# Mutating an antibody Fv against the enterocin A immunity protein

The target is the enterocin A immunity protein from Enterococcus.

Target sequence: MGNAAEEKVLLLLQGIEENLAKEATATKVYSILKSAIIELSAPKIHGLQFKALLHDLLQKINIEIGLNGLKLDDDSQNKWNELEALYFEGLGSWAKSTTLARVLGSQQ

Starting Fv, with VH and VL each numbered sequentially: VH: EVQLVESGGGLVQPGGSLRLSCAASGFTLYNRGIHWVRQAPGKGLEWVASIIPKNNLKYYADSVKGRFTISADTSKNTAYLQMNSLRAEDTAVYYCARRTPYDPTDDDARAYWGQGTLVTVSS VL: DIQMTQSPSSLSASVGDRVTITCRASQSILNDLAWYQQKPGKAPKLLIYSASRLASGVPSRFSGSRSGTDFTLTISSLQPEDFATYYCQQYFELPYTFGQGTKVEIK

In silico complex, binder last:
């Protein structure tokens, strides 16, 4: 995941945070998201550390959506879907990059 | 219109195996997952396992880790609980359950439970 | 693991009575507490979610409240169909855990 993708992830999260700040019943999810944005925004958090923290956030929020009944508004859901797409592209890139560092040039 | 139907329960000896099914209708088993919850005769409720098929996220109670495997076949809209190395204490009615969205503006908040399937583990 | 301690284990009350059941979490769970009703031979039915929100189709005589880690289910005017066992359940974190149950007997 490159710096441009990391910046886009943070913009998407901030947009979702703004929407959730208006929700009385989203206290847990808002707190999770706010803490994650602080961690991901730290100046030295990039690359694999960024991806690991993002992975943890995705699991927490996907439990809320998938198991605990959280429903995001349409704007937040669209942002979440885009964020997941960026994560999975980056995860594939990280997996390919690890393998590719030993093979080079066959997958990008 | 949302329904969950469990099947596959029965009598089995200790050390045996059973596969439970949870057939879902009225919603797509993909972004929204299900739970397996069990209730031993005369006892309370115990969460067993959960799956979110979209993310391939699976979670288990400590009492069943290593013995039970949850899975889903999204083309059949069905979740499964493979139960291996069964013990007498696994005897229970097994329910599958799903919770609806809880948006503050949504008055359609419900949890959906099947009618349960009995698993008896006895010599 | 979060323990949910429910009390009383059973109670008897008359039709029309106000009934209160309590549940205490062993740690903060915010508002991630549900109340279920279960009648013999039936699956549990969701009454309350998010500590205080009424589930769809549940009569308004049911209500829930929270004070810190203490949660209360209240039935404002008990009806004959409210004979059942009631469970609280936390969904703040896995593993999800239930209270031991409160059996409500009419009369």
């Amino acid at each position: 995941m490159g710096n441009a993708a990391e910046e886009k992830v943070l913009l998407l999260l901030q947009g979702i945070e703004e929407n959730l700040a208006k929700e009385a019943t989203a206290t847990k999810v808002y707190s999770i998201l706010k803490s994650a944005i602080i961690e991901l925004s730290a100046p030295k958090i990039h690359g694999l550390q960024f991806k690991a923290l993002l992975h943890d956030l995705l699991q927490k929020i996907n439990i809320e959506i998938g198991l605990n009944g959280l429903k995001l508004d349409d704007d937040s859901q669209n942002k979440w879907n885009e964020l997941e797409a960026l994560y999975f592209e980056g995860l594939g890139s990280w997996a390919k990059s690890t393998t590719l560092a030993r093979v080079l040039g066959s997958q990008q | 219109e949302v329904q969950l139907v469990e099947s596959g329960g029965g009598l089995v000896q200790p050390g045996g195996s059973l596969r439970l099914s949870c057939a879902a209708s009225g919603f797509t088993l993909y972004n929204r997952g299900i739970h397996w919850v069990r209730q031993a005769p005369g006892k309370g409720l115990e969460w067993v396992a959960s799956i979110i098929p979209k993310n391939n996220l699976k979670y288990y109670a400590d009492s069943v880790k290593g013995r039970f495997t949850i899975s889903a076949d999204t083309s059949k809209n069905t979740a499964y609980l493979q139960m291996n190395s069964l013990r007498a204490e696994d005897t229970a009615v097994y329910y599958c359950a799903r919770r609806t969205p809880y948006d503050p503006t949504d008055d359609d908040a419900r949890a959906y439970w099947g009618q349960g399937t009995l698993v008896t583990v006895s010599s | 693991d979060i323990q949910m301690t429910q009390s009383p284990s059973s109670l008897s009350a008359s039709v029309g009575d106000r009934v209160t059941i309590t549940c205490r979490a062993s740690q903060s769970i915010l508002n991630d507490l549900a109340w279920y009703q279960q009648k013999p031979g039936k699956a549990p039915k969701l009454l309350i979610y998010s500590a205080s929100r009424l589930a769809s189709g549940v009569p308004s005589r049911f209500s829930g409240s929270r004070s810190g880690t203490d949660f209360t289910l209240t039935i404002s005017s008990l009806q004959p169909e409210d004979f059942a066992t009631y469970y609280c359940q936390q969904y703040f974190e896995l593993p999800y855990t239930f209270g031991q149950g409160t059996k409500v007997e009419i009369k």

All structures and binding effects described here are predicted by computation rather than measured in a laboratory.

## 1. VH Arg32 and VL Leu94

The first mutant changes VH arginine 32 to glycine and VL leucine 94 to phenylalanine. Arg32, in CDR-H1, hydrogen-bonds to the backbone of target Ile65, while Leu94, in CDR-L3, grazes target Ile63.

Predicted binding is about the same, so the starting design remains the reference. Gly32 loses the hydrogen bond, but Phe94 rests against Ile63 and VL Tyr96 against target Asn68. Loss and gain may cancel, or neither may matter much.

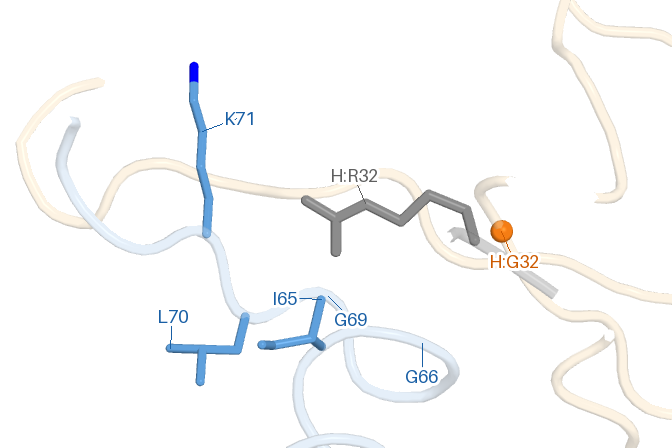
VH arginine 32 to glycine near target Ile65 and Gly66, with the old side chain gray, the new one orange and target residues blue. Each close-up shows one of several predicted models, with close polar atoms joined by dashes; a bond that most other predictions lack is treated as absent in the text.

## 2. VH Leu57 and Lys58

In CDR-H2, VH leucine 57 goes to tyrosine and lysine 58 to threonine. Leu57 only brushes target Gln59 and Asn62, and Lys58 makes no lasting contact.

This mutant is predicted to bind more tightly and becomes the reference. Tyr57 lies against target Asn62 and Gln107, while Thr58 skims Gln107 and Gln108. A broad ring with a polar tip plausibly suits these amides, though either mutation could be responsible.

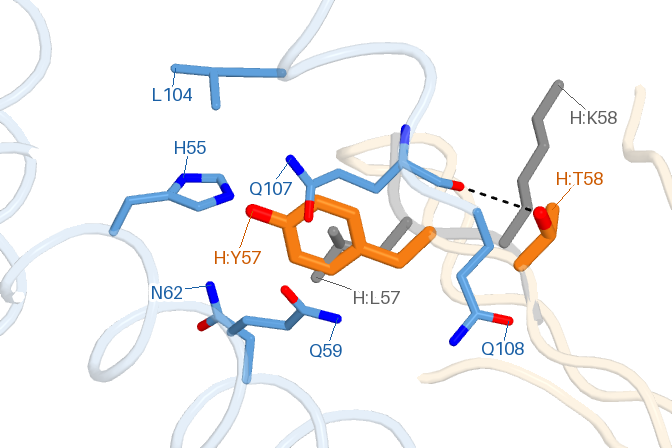
VH leucine 57 to tyrosine and lysine 58 to threonine, with target Gln59, Asn62, Gln107 and Gln108.

## 3. VH Asp103 and VL Arg53

VH aspartate 103 to glycine is paired with VL arginine 53 to threonine. Asp103, in CDR-H3, touches target Lys71, and Arg53, in CDR-L2, touches target Thr25.

The pair is predicted to bind more weakly and is dropped. Neither new residue keeps a steady contact, and VH Pro101 also loses Lys71. The shorter replacements probably leave this edge of the interface less well covered.

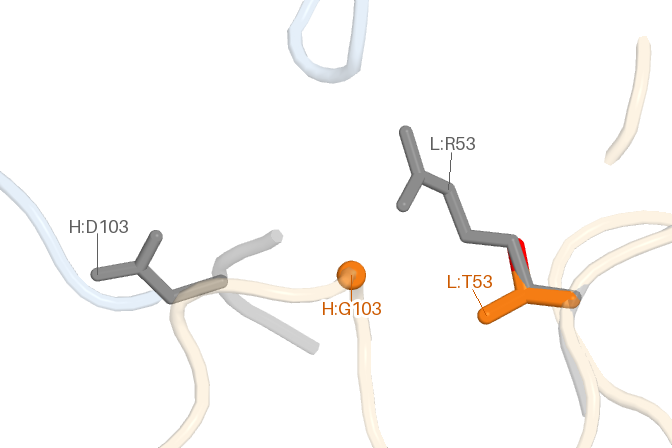
VH aspartate 103 to glycine and VL arginine 53 to threonine, with the old binder laid onto the new pose and no target residue close enough to draw.

## 4. VH Asn55 and Tyr102

Here VH asparagine 55 becomes phenylalanine and tyrosine 102 becomes histidine. In the reference, Asn55 lightly touches target Asn62 and Phe88. Tyr102 covers target Asn68, Gly69 and Leu70, bonding backbone to backbone with Gly69.

Tighter binding is predicted, and both mutations are carried forward. Phe55 settles against target Glu84 and Phe88. His102 keeps the backbone bond and adds side-chain hydrogen bonding to the Gly69 backbone, while VH Arg32 gains contact with target Gly66. Aromatic packing, a better polar fit to the target loop, or both could explain the gain.

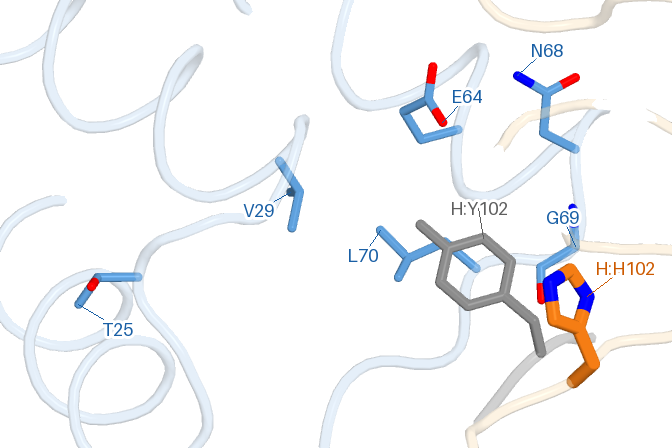
VH tyrosine 102 to histidine beside target Asn68, Gly69 and Leu70.

## 5. VH Ile34 and Tyr59

This mutant takes VH isoleucine 34 to phenylalanine and tyrosine 59 to lysine. Ile34 just reaches target Leu67. Tyr59 hydrogen-bonds to target Gln59 and lies across Gln59, Ile63 and Leu67 on a helix.

It is predicted to bind more weakly, so the reference stands. Phe34 remains marginal, Lys59 finds no stable partner, and the pose shifts. VH Tyr57 picks up Ile63, but VH Arg32 loses its hold on target Ile65, Gly66 and Leu70. A flexible, charged lysine is probably a poor cover for the hydrophobic patch, although Phe34 may also disturb its own domain.

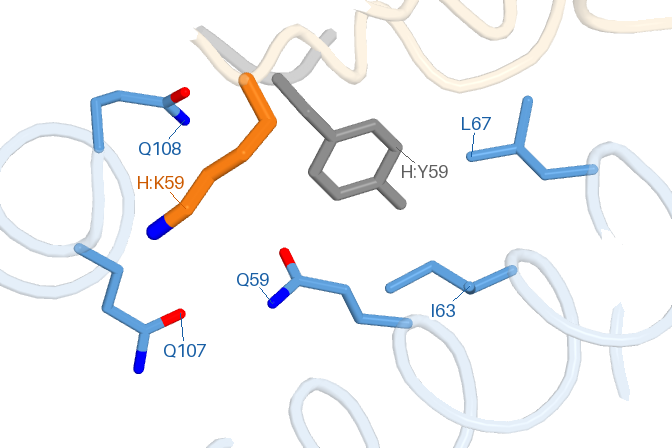
VH tyrosine 59 to lysine, with target Gln59, Ile63 and Leu67.

## 6. VH Lys54 and Thr100

The mutations are VH lysine 54 to arginine and threonine 100 to glycine. Lys54, in CDR-H2, forms a salt bridge with target Glu84, and Thr100, in CDR-H3, grazes target Gly69.

The mutant is predicted to bind more tightly and takes over as the reference. Arg54 keeps the salt bridge and Gly100 the light touch, so the contacts do not explain the gain. Arginine may engage the carboxylate better, or glycine may ease the shape of CDR-H3.

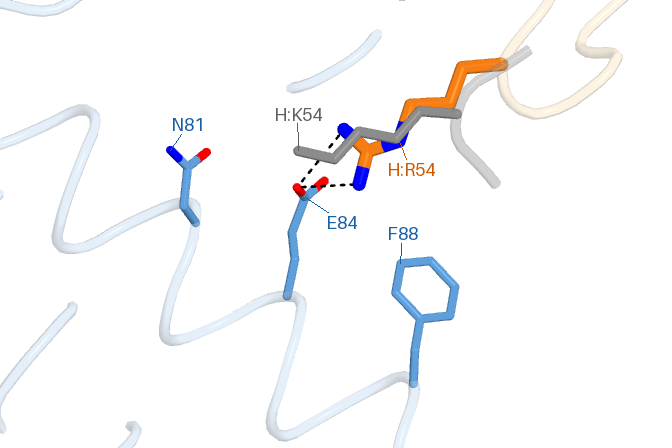
VH lysine 54 to arginine, with target Asn81, Glu84 and Phe88.

## 7. VH Arg99 and Pro101

Within CDR-H3, VH arginine 99 changes to proline and proline 101 to threonine. Arg99 leans on target Asn68, and Pro101 on target Lys71.

The prediction shows little difference, and neither mutation is kept. Pro99 contacts target Leu67 instead, while Thr101 only skims Gly69 and Lys71. The new hydrophobic contact may offset what is lost.

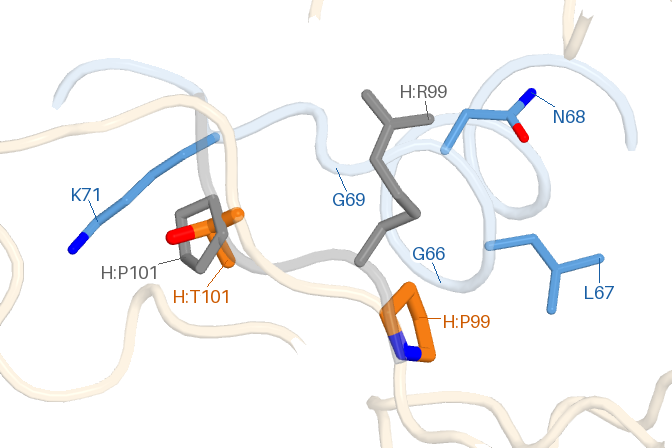
VH arginine 99 to proline and proline 101 to threonine, near target Leu67, Asn68 and Lys71.

## 8. VH Arg32 and Pro101

VH arginine 32 to glutamine comes with VH proline 101 to valine. Arg32 hydrogen-bonds to the backbones of target Ile65 and Leu70 and touches Gly66. Pro101 sits against target Lys71.

This mutant is predicted to bind about as well as the reference, which stays. Gln32 retains the bond to Ile65, and Val101 still meets Lys71. Together with mutants 1 and 7, this suggests that both positions are tolerant.

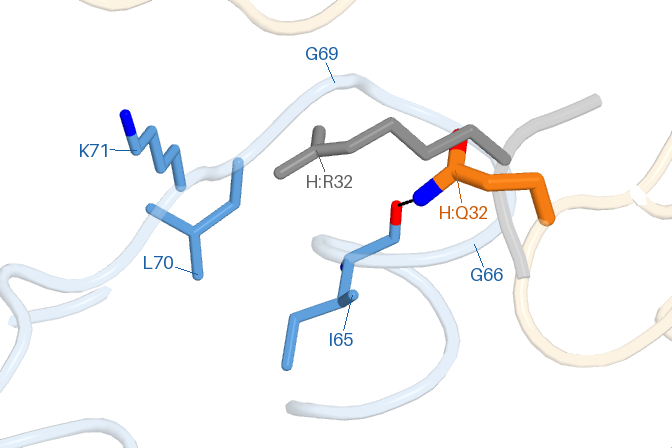
VH arginine 32 to glutamine, with target Ile65, Gly66 and Leu70.

## 9. VH Gly33 and Tyr59

Next, VH glycine 33 goes to serine and tyrosine 59 to asparagine. Gly33, in CDR-H1, bonds backbone to backbone with target Gly66, and Tyr59 covers target Ile63 and Leu67.

The mutant is predicted to bind far more weakly and is discarded. It has no reliable modelled pose, so new contacts cannot be read. Even serine may crowd the close approach of the backbones, and asparagine is likely too small and polar to replace the ring.

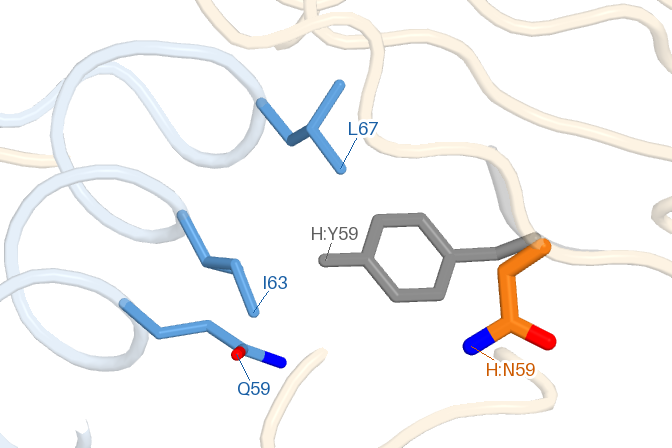
VH tyrosine 59 to asparagine, with the mutant laid onto the earlier design's pose beside target Gln59, Ile63 and Leu67.

## 10. VH Ser50 and Arg99

This pair is VH serine 50 to threonine and arginine 99 to methionine. Ser50, in CDR-H2, sits against target Leu67, and Arg99 against target Asn68.

Much weaker binding is predicted, and the reference is retained. Thr50 still meets Leu67 and Met99 grazes it, but the pose moves. VH His35 loses its hydrogen bond to the Leu67 backbone, VH Tyr59 leaves Leu67, and VH Arg54 loses its salt bridge to target Glu84. New contacts from VH Tyr57 to target Asn62 and VH His102 to Asn68 do not compensate. Since mutant 7 tolerates losing Arg99, crowding around Leu67 by either newcomer seems the likelier cause.

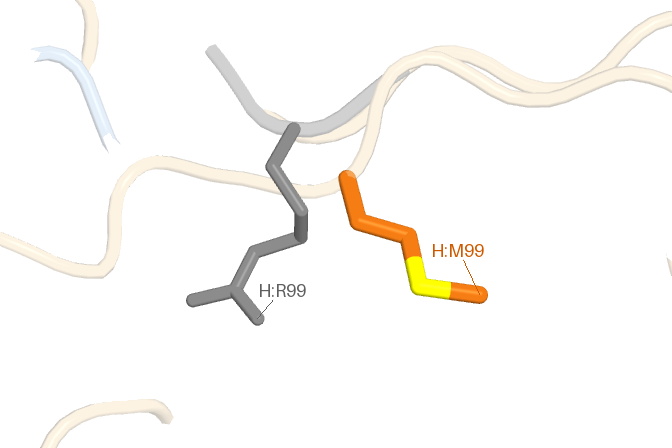
VH arginine 99 to methionine, with the old binder laid onto the new pose and no target residue near enough to show.

## 11. VH Gly33 and Gly100

VH glycine 33 becomes lysine and VH glycine 100 becomes leucine. Gly33 makes its backbone hydrogen bond with target Gly66, while Gly100 brushes target Gly69.

The result is predicted to bind far more weakly and is set aside. No dependable pose emerges. As in mutant 9, a side chain at 33 may obstruct the approach to Gly66, though the bulk of Leu100 could also be responsible.

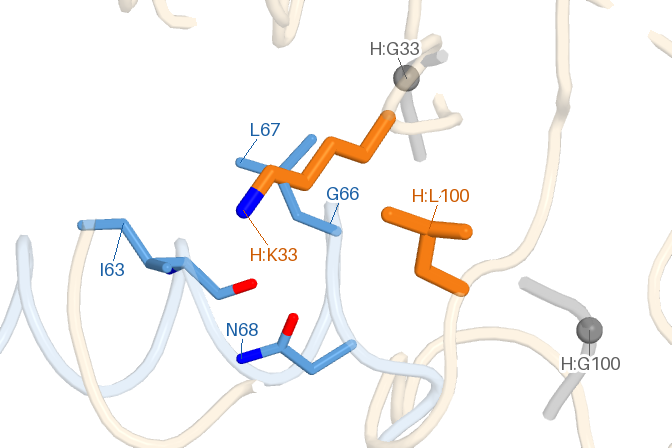
VH glycine 33 to lysine and glycine 100 to leucine, with the mutant laid onto the earlier design's pose near target Gly66, Leu67 and Asn68.

## 12. VL Asp32 and Tyr91

VL aspartate 32 goes to threonine and VL tyrosine 91 to glutamate. Asp32, in CDR-L1, forms a salt bridge with target Lys28 but lies near the like-charged target Glu64. Tyr91, in CDR-L3, hydrogen-bonds through its backbone to target Lys28 and Asn68, and rests on Asn68.

This mutant is predicted to bind more tightly, making it the new reference. Thr32 touches Lys28 without a salt bridge, and Glu91 keeps only the backbone bond to Lys28. Elsewhere, VH Arg32 gains packing with target Ile65, VH His102 a backbone bond with Lys71, and VH Pro104 contact with Leu70. Relieving repulsion near Glu64 may help, as may a closer seating of VH.

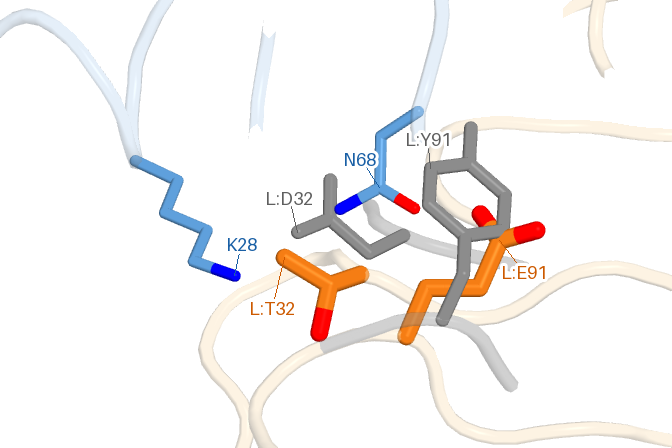
VL tyrosine 91 to glutamate and aspartate 32 to threonine, with target Lys28 and Asn68.

## 13. VH Thr105 and VL Phe92

VH threonine 105 to asparagine accompanies VL phenylalanine 92 to asparagine. Thr105 touches target Glu23 in a loop. Phe92 lies along target Lys28 and hydrogen-bonds to it through the backbone.

Predicted binding hardly moves, leaving the reference in place. Asn105 still meets Glu23, and Asn92 keeps the backbone bond while losing the packing. The ring at 92 therefore appears dispensable.

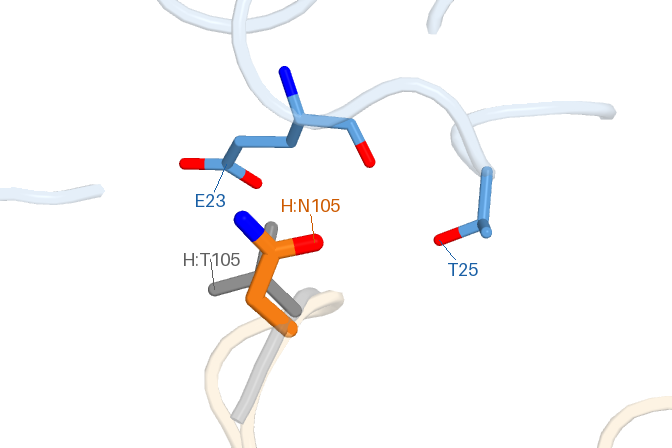
VH threonine 105 to asparagine beside target Glu23 and Thr25.

## 14. VH Pro104 and VL Tyr96

This mutant changes VH proline 104 to glycine and VL tyrosine 96 to leucine. Pro104 rests on target Leu70, while Tyr96, in CDR-L3, both contacts and hydrogen-bonds to target Asn68.

It is predicted to bind more weakly and is not kept. Both positions lose steady contact, although VH His102 gains a bond to the Asn68 backbone. Leucine lacks the hydroxyl, and glycine gives up proline's surface and stiffness, so either could account for the drop.

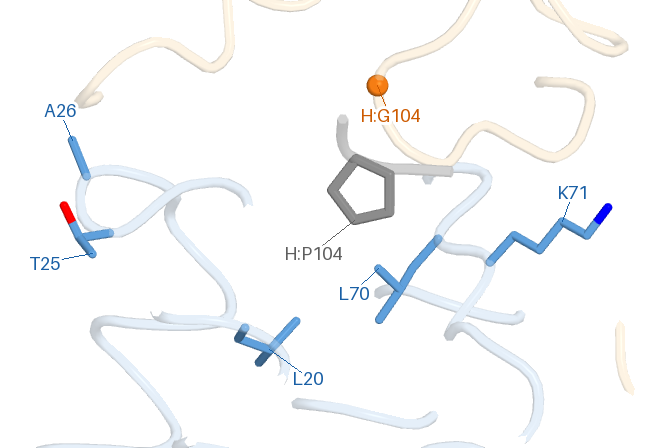
VH proline 104 to glycine, with target Leu20, Leu70 and Lys71.

## 15. VH Asn31 and Gly100

VH asparagine 31 becomes aspartate and VH glycine 100 becomes valine. Asn31 grazes target Gly66, and Gly100 grazes target Gly69.

Binding is predicted to be weaker, so the reference holds. The light contacts persist, but VH Pro104 loses target Leu70. A branched side chain at 100 may reshape CDR-H3, consistent with mutants 6 and 11, though the new charge at 31 could contribute.

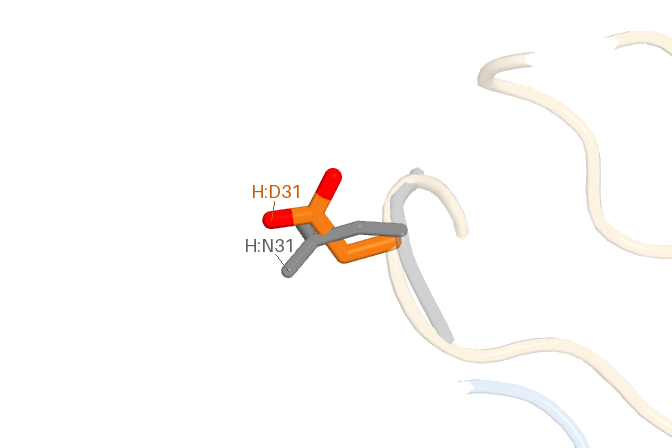
VH asparagine 31 to aspartate, with no target residue close enough to draw.

## The final design and what the target wants

The best design is mutant 12, which also carries the mutations of mutants 2, 4 and 6. It is predicted to bind far more tightly than the starting Fv, with a confidently modelled interface.

Final sequence: VH: EVQLVESGGGLVQPGGSLRLSCAASGFTLYNRGIHWVRQAPGKGLEWVASIIPRFNYTYYADSVKGRFTISADTSKNTAYLQMNSLRAEDTAVYYCARRGPHDPTDDDARAYWGQGTLVTVSS VL: DIQMTQSPSSLSASVGDRVTITCRASQSILNTLAWYQQKPGKAPKLLIYSASRLASGVPSRFSGSRSGTDFTLTISSLQPEDFATYYCQQEFELPYTFGQGTKVEIK

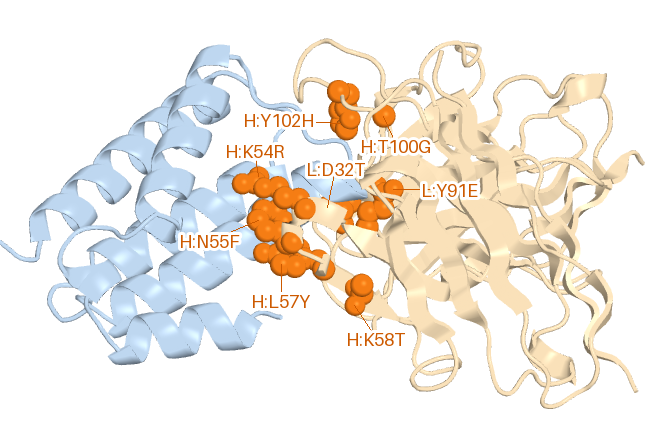
The final complex, with the target pale blue, the binder pale orange and side chains that differ from the start as orange spheres.

Because mutations come in pairs, preferences at single positions are inferences. The predictions favor a close fit around the helical target residues Ile63, Gly66 and Leu67. VH glycine 33 meets the Gly66 backbone, VH His35, Ile52 and a small Ser50 surround Leu67, and an aromatic VH Tyr59 covers Ile63 and Leu67. Nearby, they favor rings at VH 55 and 57, facing target Phe88, Asn62 and Gln59, and arginine at VH 54 against target Glu84.

Along target Asn68 to Lys71, the favored residues are VL Tyr96 and VH His102 for hydrogen bonding, VH Pro104 against Leu70, and glycine at VH 100. Target Lys28 is held by the backbones of VL 91 and 92, with glutamate at 91 and a neutral threonine at VL 32 favored together. VH 32, 101 and 105 and VL 92 appear more forgiving.

The predictions argue against side chains at VH 33, bulk at VH 100, crowding around target Leu67 and losing the ring at VH 59. They also disfavor shortening VH Asp103 and VL Arg53 together, and possibly an acidic residue near target Glu64.